The target is a DsrE family protein from a Xanthomonadales bacterium.

Target sequence: MKALIFVTENHLSANVQWQYDRVMALLSYDYDVSLVFMNEGVSQLQSKMWNILGLMEVNQVYVFESGNELNTRLEYEVITISEIKELIAQVDIVI

Starting antibody Fv, with heavy chain (HC) and light chain (LC) each numbered sequentially: VH: DVQLQESGPSLVKPSQTLSLTCSVTGDSFTSNYVSWIRKFPGNRLEYMGFVSYFGSTNYNPSLKSRISITRDTSKNQYYLDLNSVTTEDTATYYCANRGLSYWGQGTLVTVSA VL: DIVLTQSPATLSVTPGNSVSLSCRASQSIYIDLHWYQQKSHESPRLLIKYASILVSGIPSRFSGSGSGTDFTLSINSVETEDFGMYFCQQSYNKPYTFGGGTKLEIK

Folding the sequences together gives this model.
């Protein structure tokens, strides 16, 4: 099953741990997971909290309309709104 | 699971463009990225570059002026073009997924007059 | 470019004995080091990812260790199907690079 996760909140937000635990659970059930970082959620990518994704071979990491190169060890692809719509059309669940 | 298979000519003349196709099967985000790797005579491996589903590329700087990697999303095919080849480009060419955990069988390309 | 130096270039071993293959990086690559086996006329086969994680379906006689610049692939009780080329590859920085390989051959 394919899941698309939108990461939109700052790394200090109360919801961050819940979302992180949810993603880890999906990966443990062999979901094919993609993440889109946008808005203040980009701070989560730069805070290194998602670095474990590299070890778990989660290579579908996207950043919405970032103009600047981000300070992260994760490889990511910058995408547009039309490309987000295309990802949504491919997945079984959106979180 | 993902399966990859290379296809294209086995002989190319110097100064021409080497063009190869990677056909990918499997319904996985793993198939959204394809890498090209080549193995020279003498067992040296070179990572050439990749292309993503949305067309983002990264090329080995040693090839950047000559290499193009593209995708046709309607065919789930990935293309390698290497311009202005010389005999030094004689190698076995592989396509693989981004994590290099699935590889095609490889295709030998000889560059000779 | 990050250079990976594999040693020895050739390693002769009698089946049943154990071996260790070395890969050294020209700078720290953390644990972003992967090991491949390639037999004659075959495609490379991923054995170990991220220095020490055994790939599903690979025999448990294969193991990996190391971090930073110094990495080891170990094969306990070498079997006849294990002979061939072994390559390390780093994914720490672009471009990704491979080591020059170690040939494992029968003694």
């Amino acid at each position: 099953m394919k899941a698309l996760i939108f990461v939109t909140e700052n790394h200090l937000s109360a919801n961050v741990q819940w979302q992180y635990d949810r993603v880890m659970a999906l990966l443990s059930y062999d979901y094919d997971v993609s993440l889109v970082f946008m808005n203040e959620g980009v701070s989560q990518l730069q805070s290194k909290m998602w670095n474990i994704l590299g070890l778990m071979e989660v290579n579908q990491v996207y950043v919405f309309e970032s103009g600047n190169e981000l300070n992260t060890r994760l490889e990511y692809e910058v995408i547009t709104i039309s490309e987000i719509k295309e990802l949504i059309a491919q997945v079984d669940i959106v979180i | 699971d993902v399966q990859l298979q290379e296809s294209g000519p086995s002989l190319v003349k110097p100064s021409q463009t080497l063009s190869l196709t990677c056909s990918v099967t499997g319904d996985s985000f793993t198939s959204n990225y394809v890498s090209w790797i080549r193995k020279f005579p003498g067992n040296r491996l070179e990572y050439m570059g990749f292309v993503s589903y949305f067309g983002s590329t990264n090329y080995n700087p040693s090839l950047k002026s000559r290499i193009s990697i593209t995708r046709d999303t309607s065919k789930n095919q990935y293309y390698l073009d290497l311009n202005s080849v010389t005999t030094e480009d004689t190698a076995t060419y592989y396509c693989a997924n981004r994590g290099l955990s699935y590889w095609g069988q490889g295709t030998l390309v000889t560059v000779s007059a | 470019d990050i250079v990976l130096t594999q040693s020895p270039a050739t390693l002769s071993v009698t089946p049943g004995n154990s071996v260790s293959l070395s890969c050294r990086a020209s700078q720290s690559i953390y644990i972003d080091l992967h090991w491949y086996q390639q037999k004659s006329h075959e495609s490379p086969r991923l054995l170990i990812k991220y220095a020490s994680i055994l790939v599903s379906g690979i025999p448990s006689r294969f193991s990996g260790s190391g971090s930073g610049t110094d990495f080891t692939l170990s094969i306990n009780s070498v079997e006849t199907e294990d002979f061939g080329m072994y390559f390390c590859q780093q994914s720490y920085n672009k471009p990704y690079t491979f080591g020059g390989g170690t040939k494992l051959e029968i003694k």

All structures here are modelled, and all binding effects are predicted from them rather than measured.

What happens with HC Y53F in CDR-H2 and LC Y96I in CDR-L3, each removing a hydroxyl? The starting design, our first reference, has no reliable placement on the target, so its contacts are unknown.

Prediction: The pair is deleterious. The variant's placement is also uncertain, so contacts cannot explain the loss.

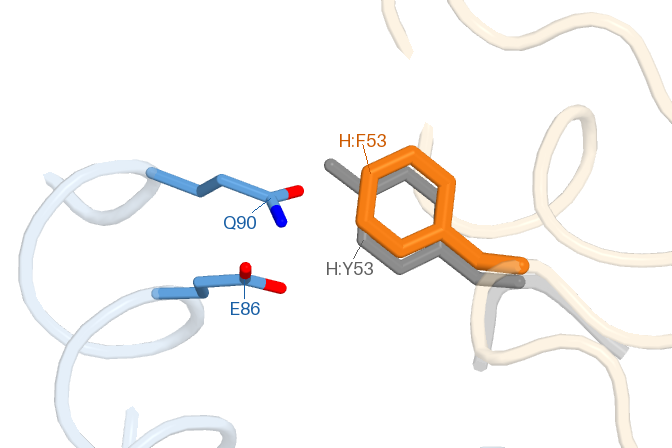
HC Y53F near target E86 and Q90, with the old side chain gray, the new one orange and target residues blue. In every panel, a dashed line is a polar contact in that particular model; the text goes by what most predictions agree on, which may be fewer bonds.

What if HC S28A takes a hydroxyl from CDR-H1?

Prediction: The modelled interaction gets weaker, with no dependable structure to show why.

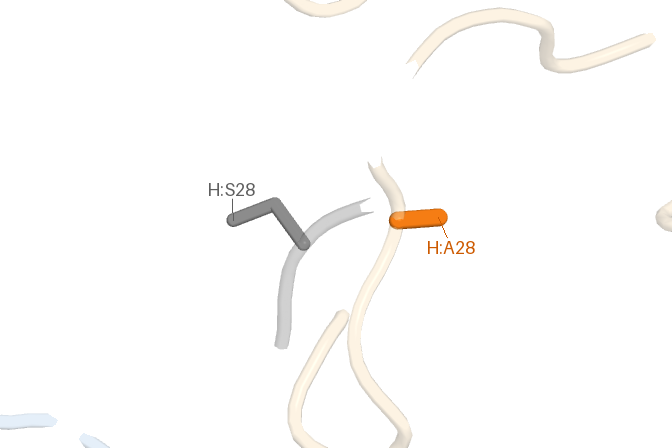
HC S28A, with no target residue close enough to draw.

How about shrinking three side chains, through HC F54S in CDR-H2, HC R98G in CDR-H3 and LC I29V in CDR-L1?

Prediction: The trio underperforms in silico. Its position remains unresolved, and no single edit can be blamed.

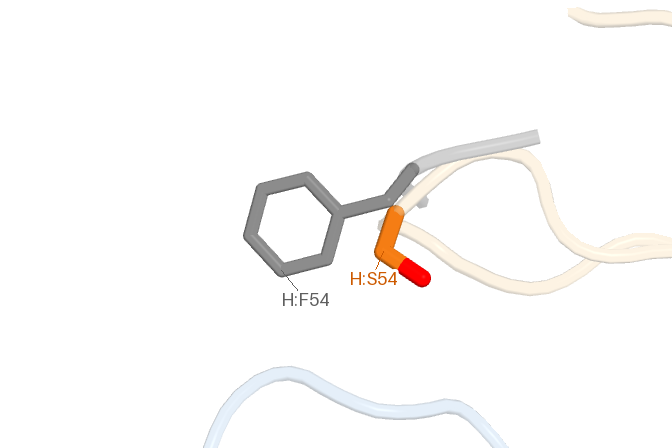
HC F54S, with no target residue in drawing range.

Suppose HC D27Q and HC Y33S in CDR-H1 join HC R98T. What does removing two charges and a ring do?

Prediction: A loss, again without trustworthy contacts to interpret.

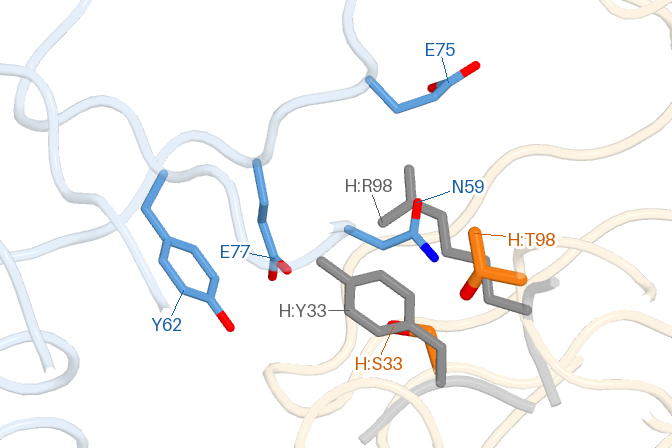
HC R98T and HC Y33S with target N59, Y62, E75 and E77.

What about HC Y53M, trading an aromatic ring for a flexible thioether?

Prediction: The edit is expected to diminish binding, and the pose stays unsettled.

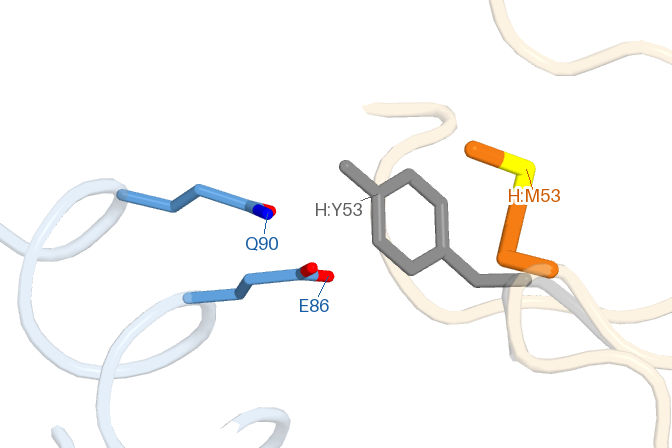
HC Y53M with target E86 and Q90.

What follows when LC Y30F in CDR-L1 keeps the ring but drops the hydroxyl?

Prediction: This is deleterious too, for no clear structural reason. The starting design remains the reference.

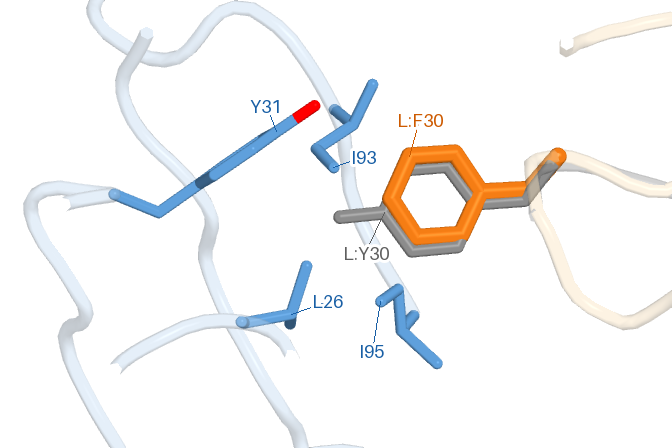
LC Y30F with target L26, Y31, I93 and I95.

What if HC S56R puts a long, positive side chain into CDR-H2?

Prediction: The modelled interaction gets stronger, and this variant becomes the reference. A well-defined complex appears, in which HC R56 lies against target E77, forms salt bridges with target E77 and E83, and hydrogen-bonds to the backbone of target V78. Arginine probably anchors the loop on this acidic patch, having the reach and charge that serine lacks.

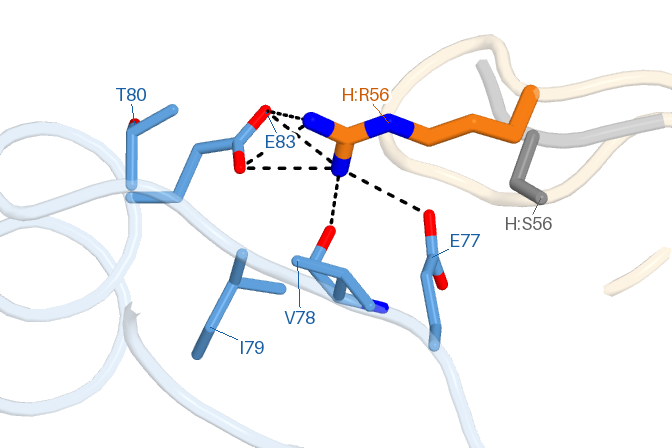
HC S56R with target E77, V78, I79, T80 and E83.

HC F54 now nestles among target Y62, E77, I79, E83 and L87, while HC R98 pairs with target E75 and hydrogen-bonds to the target N59 backbone. What do HC F54S and HC R98G do here?

Prediction: A large loss, and the defined pose disappears. Removing both aromatic packing and a charged contact plausibly explains it, though their shares cannot be separated.

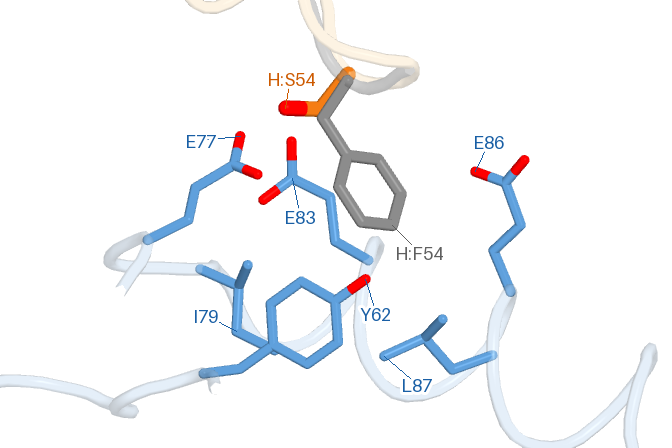
HC F54S with target Y62, E77, I79, E83, E86 and L87.

HC Y33 only grazes target E75. How does HC Y33F fare?

Prediction: It is neutral, and the reference stands. HC F33 has no consistent partner, suggesting the hydroxyl contributes little here. Elsewhere, HC Y53 gains packing and a hydrogen bond with target Q90, without net benefit.

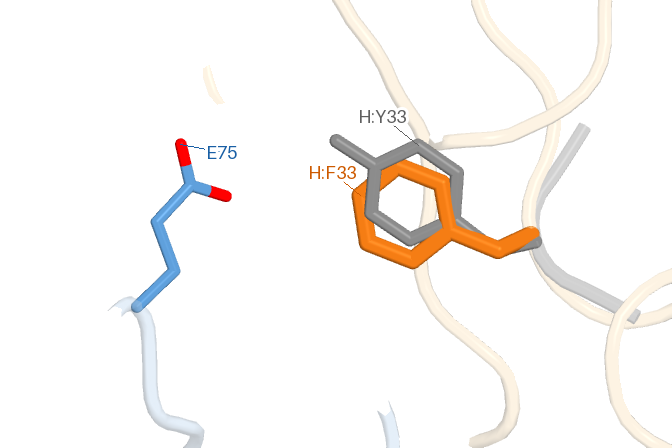
HC Y33F with target E75.

Framework residue LC K49 rests against target E57 in a salt bridge. What if LC K49Q removes the charge?

Prediction: Little changes, and the edit is not kept. LC Q49 merely brushes target L55, so the bridge seems dispensable.

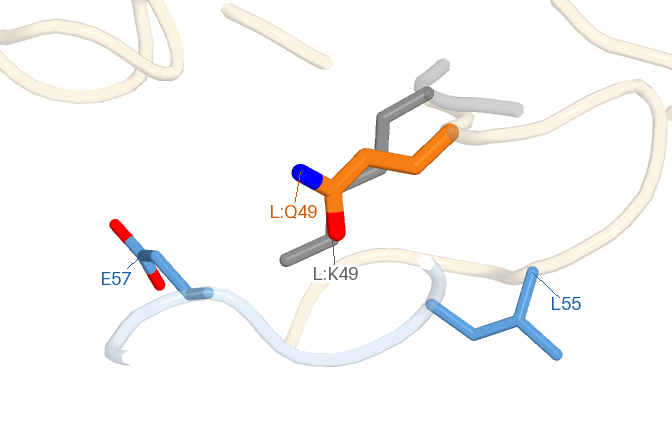
LC K49Q with target L55 and E57.

HC R98 engages target N59 and E75, and LC Y30 leans on target R73. What comes of HC R98Y with LC Y30L?

Prediction: The modelled interaction gets much weaker, and the binder no longer sits reliably. Losing the positive charge near target E75 is a plausible cause, but neither edit is isolated.

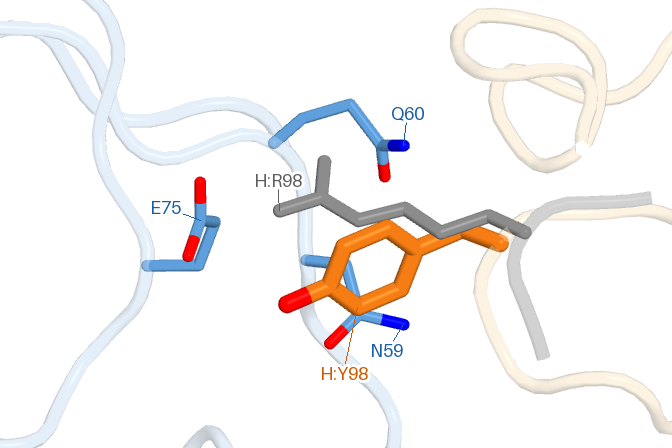
HC R98Y with target N59, Q60 and E75.

What if HC Y33M replaces the ring that skims target E75 with a flexible chain?

Prediction: The effect is neutral, so tyrosine stays. HC M33 reaches target N59 and Q60, but that packing apparently adds little.

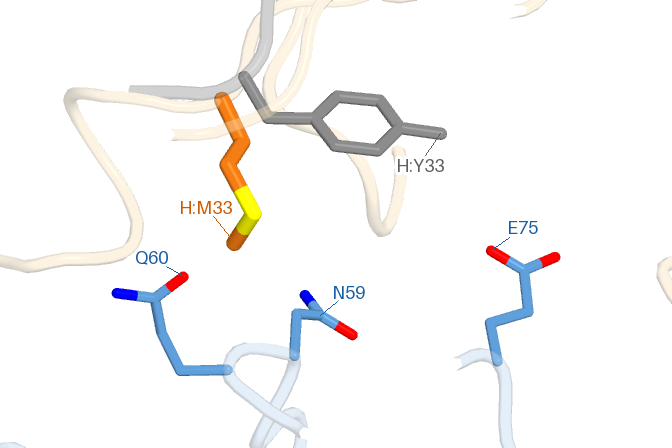
HC Y33M with target N59, Q60 and E75.

How does LC Y30T compare, with a small polar group replacing the ring against target R73?

Prediction: It comes out about even and is not retained. LC T30 hydrogen-bonds to target R73, while LC K94 loses its salt bridge to target E75. These changes may offset each other.

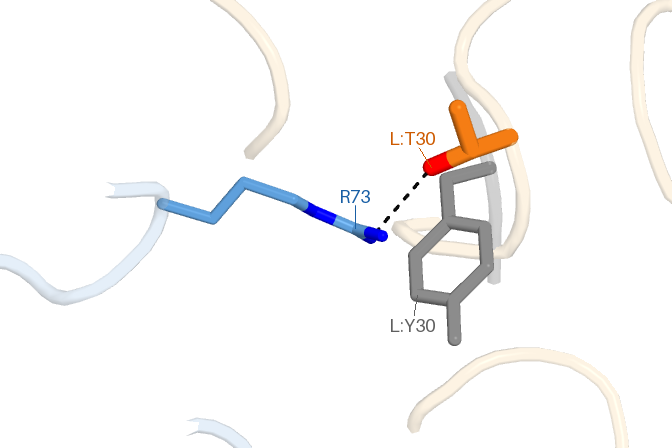
LC Y30T with target R73.

HC S28 hydrogen-bonds to target D32. What happens when HC S28L makes it nonpolar?

Prediction: No appreciable change, and the reference holds. HC L28 finds no lasting contact, so the bond looks expendable. Meanwhile, target R73 gains a hydrogen bond to the LC Y92 backbone and loses its packing with LC Y30.

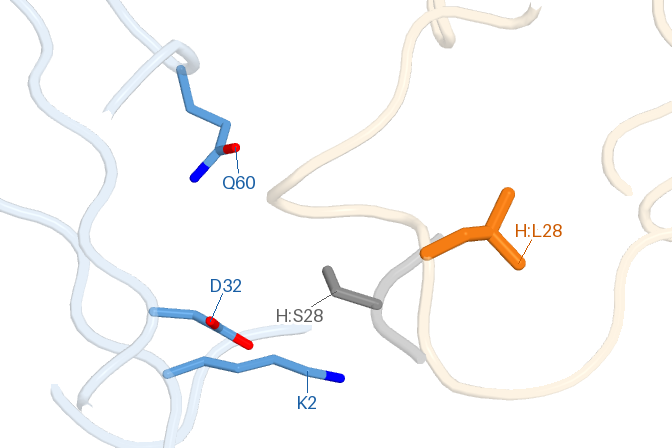
HC S28L with target K2, D32 and Q60.

HC S52 in CDR-H2 hydrogen-bonds to target E77, and HC R98 contacts target N59 and E75. What do HC S52T and HC R98K do together?

Prediction: The pair outperforms in silico and becomes the reference. HC T52 keeps the bond to target E77 and adds packing, probably through its extra methyl. HC K98 keeps the target N59 backbone bond but exchanges the E75 bridge for a hydrogen bond to target Q60. HC Y33 and HC Y53 gain hydrogen bonds to target E75 and Q90, respectively. Either edit could be responsible.

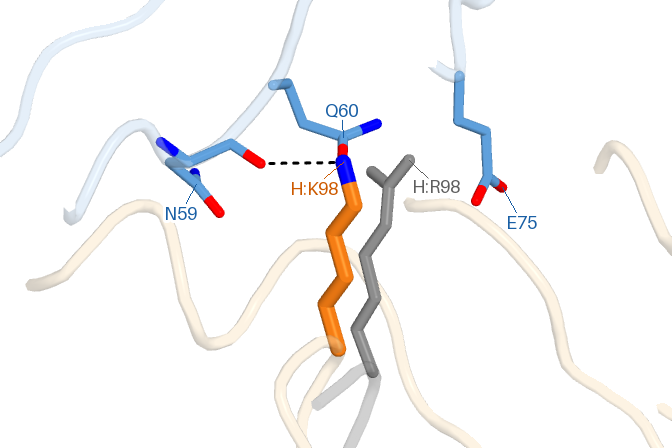
HC R98K with target N59, Q60 and E75.

HC Y33 now packs against and hydrogen-bonds to target E75, its neighbour HC V34 has no regular target contact, and LC K49 lightly touches target L55 and E57. What about combining HC Y33F, HC V34T and LC K49Q?

Prediction: A large gain, and all three enter the reference. HC F33 lies against target E75 and Y76, LC Q49 meets target L55, and HC T34 still lacks a steady partner. HC T30 gains packing with target Q60, and HC N32 packs against target N59 and bonds to its backbone. Hydrogen bonds are lost from HC Y53 to target E86, HC K98 to target Q60, and LC Y50 to the target G54 backbone. Since HC Y33F and LC K49Q are each neutral on the earlier reference, HC V34T may be reshaping CDR-H1, but the edits could also depend on one another or on the newer background.

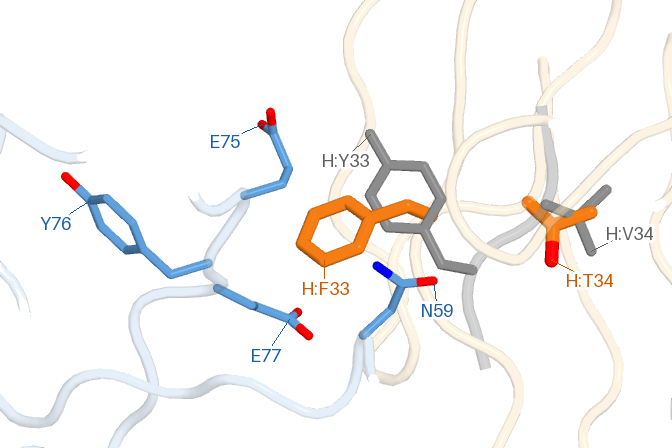
HC Y33F and HC V34T with target N59, E75, Y76 and E77.

LC Y30 sits against target R73. What if LC Y30E replaces its ring with a carboxylate?

Prediction: The edit is expected to boost binding, and it is kept. LC E30 forms a salt bridge with target R73. Charge complementarity is the likely reason, consistent with uncharged phenylalanine and threonine bringing no gain in earlier backgrounds.

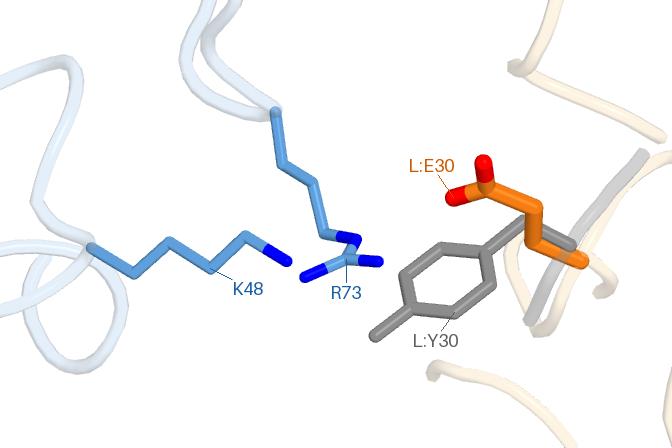
LC Y30E with target K48 and R73.

The best design overall carries HC Y33F, V34T, S52T, S56R and R98K, plus LC Y30E and K49Q. It far outperforms the start in silico and has a confidently modelled interface.

Its sequence: VH: DVQLQESGPSLVKPSQTLSLTCSVTGDSFTSNFTSWIRKFPGNRLEYMGFVTYFGRTNYNPSLKSRISITRDTSKNQYYLDLNSVTTEDTATYYCANKGLSYWGQGTLVTVSA VL: DIVLTQSPATLSVTPGNSVSLSCRASQSIEIDLHWYQQKSHESPRLLIQYASILVSGIPSRFSGSGSGTDFTLSINSVETEDFGMYFCQQSYNKPYTFGGGTKLEIK

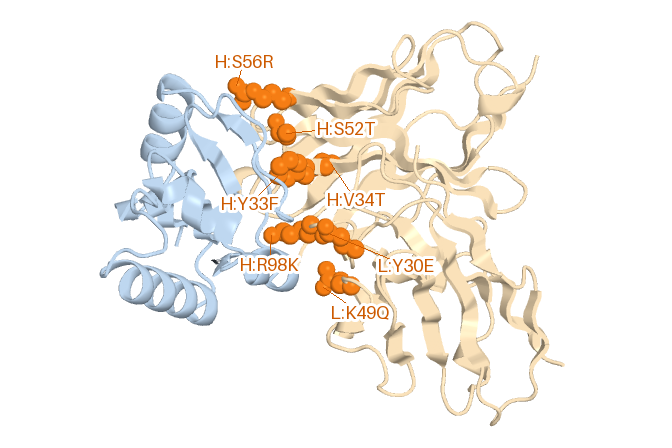
The whole final complex, with the target pale blue, the binder pale orange and side chains that differ from the start as orange spheres.

So what does this target want? The predictions favor matching its charges patch by patch: arginine at HC 56 for target E77 and E83, and glutamate at LC 30, alongside LC D32, for target R73. HC D27 and LC K94 add salt bridges to target K2 and E75, respectively.

They also favor close packing, with an aromatic HC 54 against target Y62, I79 and L87, a small hydroxyl-bearing HC 52 beside target E77, and LC Q49, Y50 and I53 around target L55. Phenylalanine at HC 33 accompanies a gain only with HC T34 and LC Q49. HC 98 appears to suit a long, positive side chain, with lysine ending up against target E57.

The predictions argue against shrinking HC 54 and HC 98 together, and every variant that removes the charge at HC 98 underperforms, though always alongside other edits. Replacing HC Y53, which ultimately hydrogen-bonds to target Q90, also looks unfavorable, although that evidence comes from designs with uncertain poses.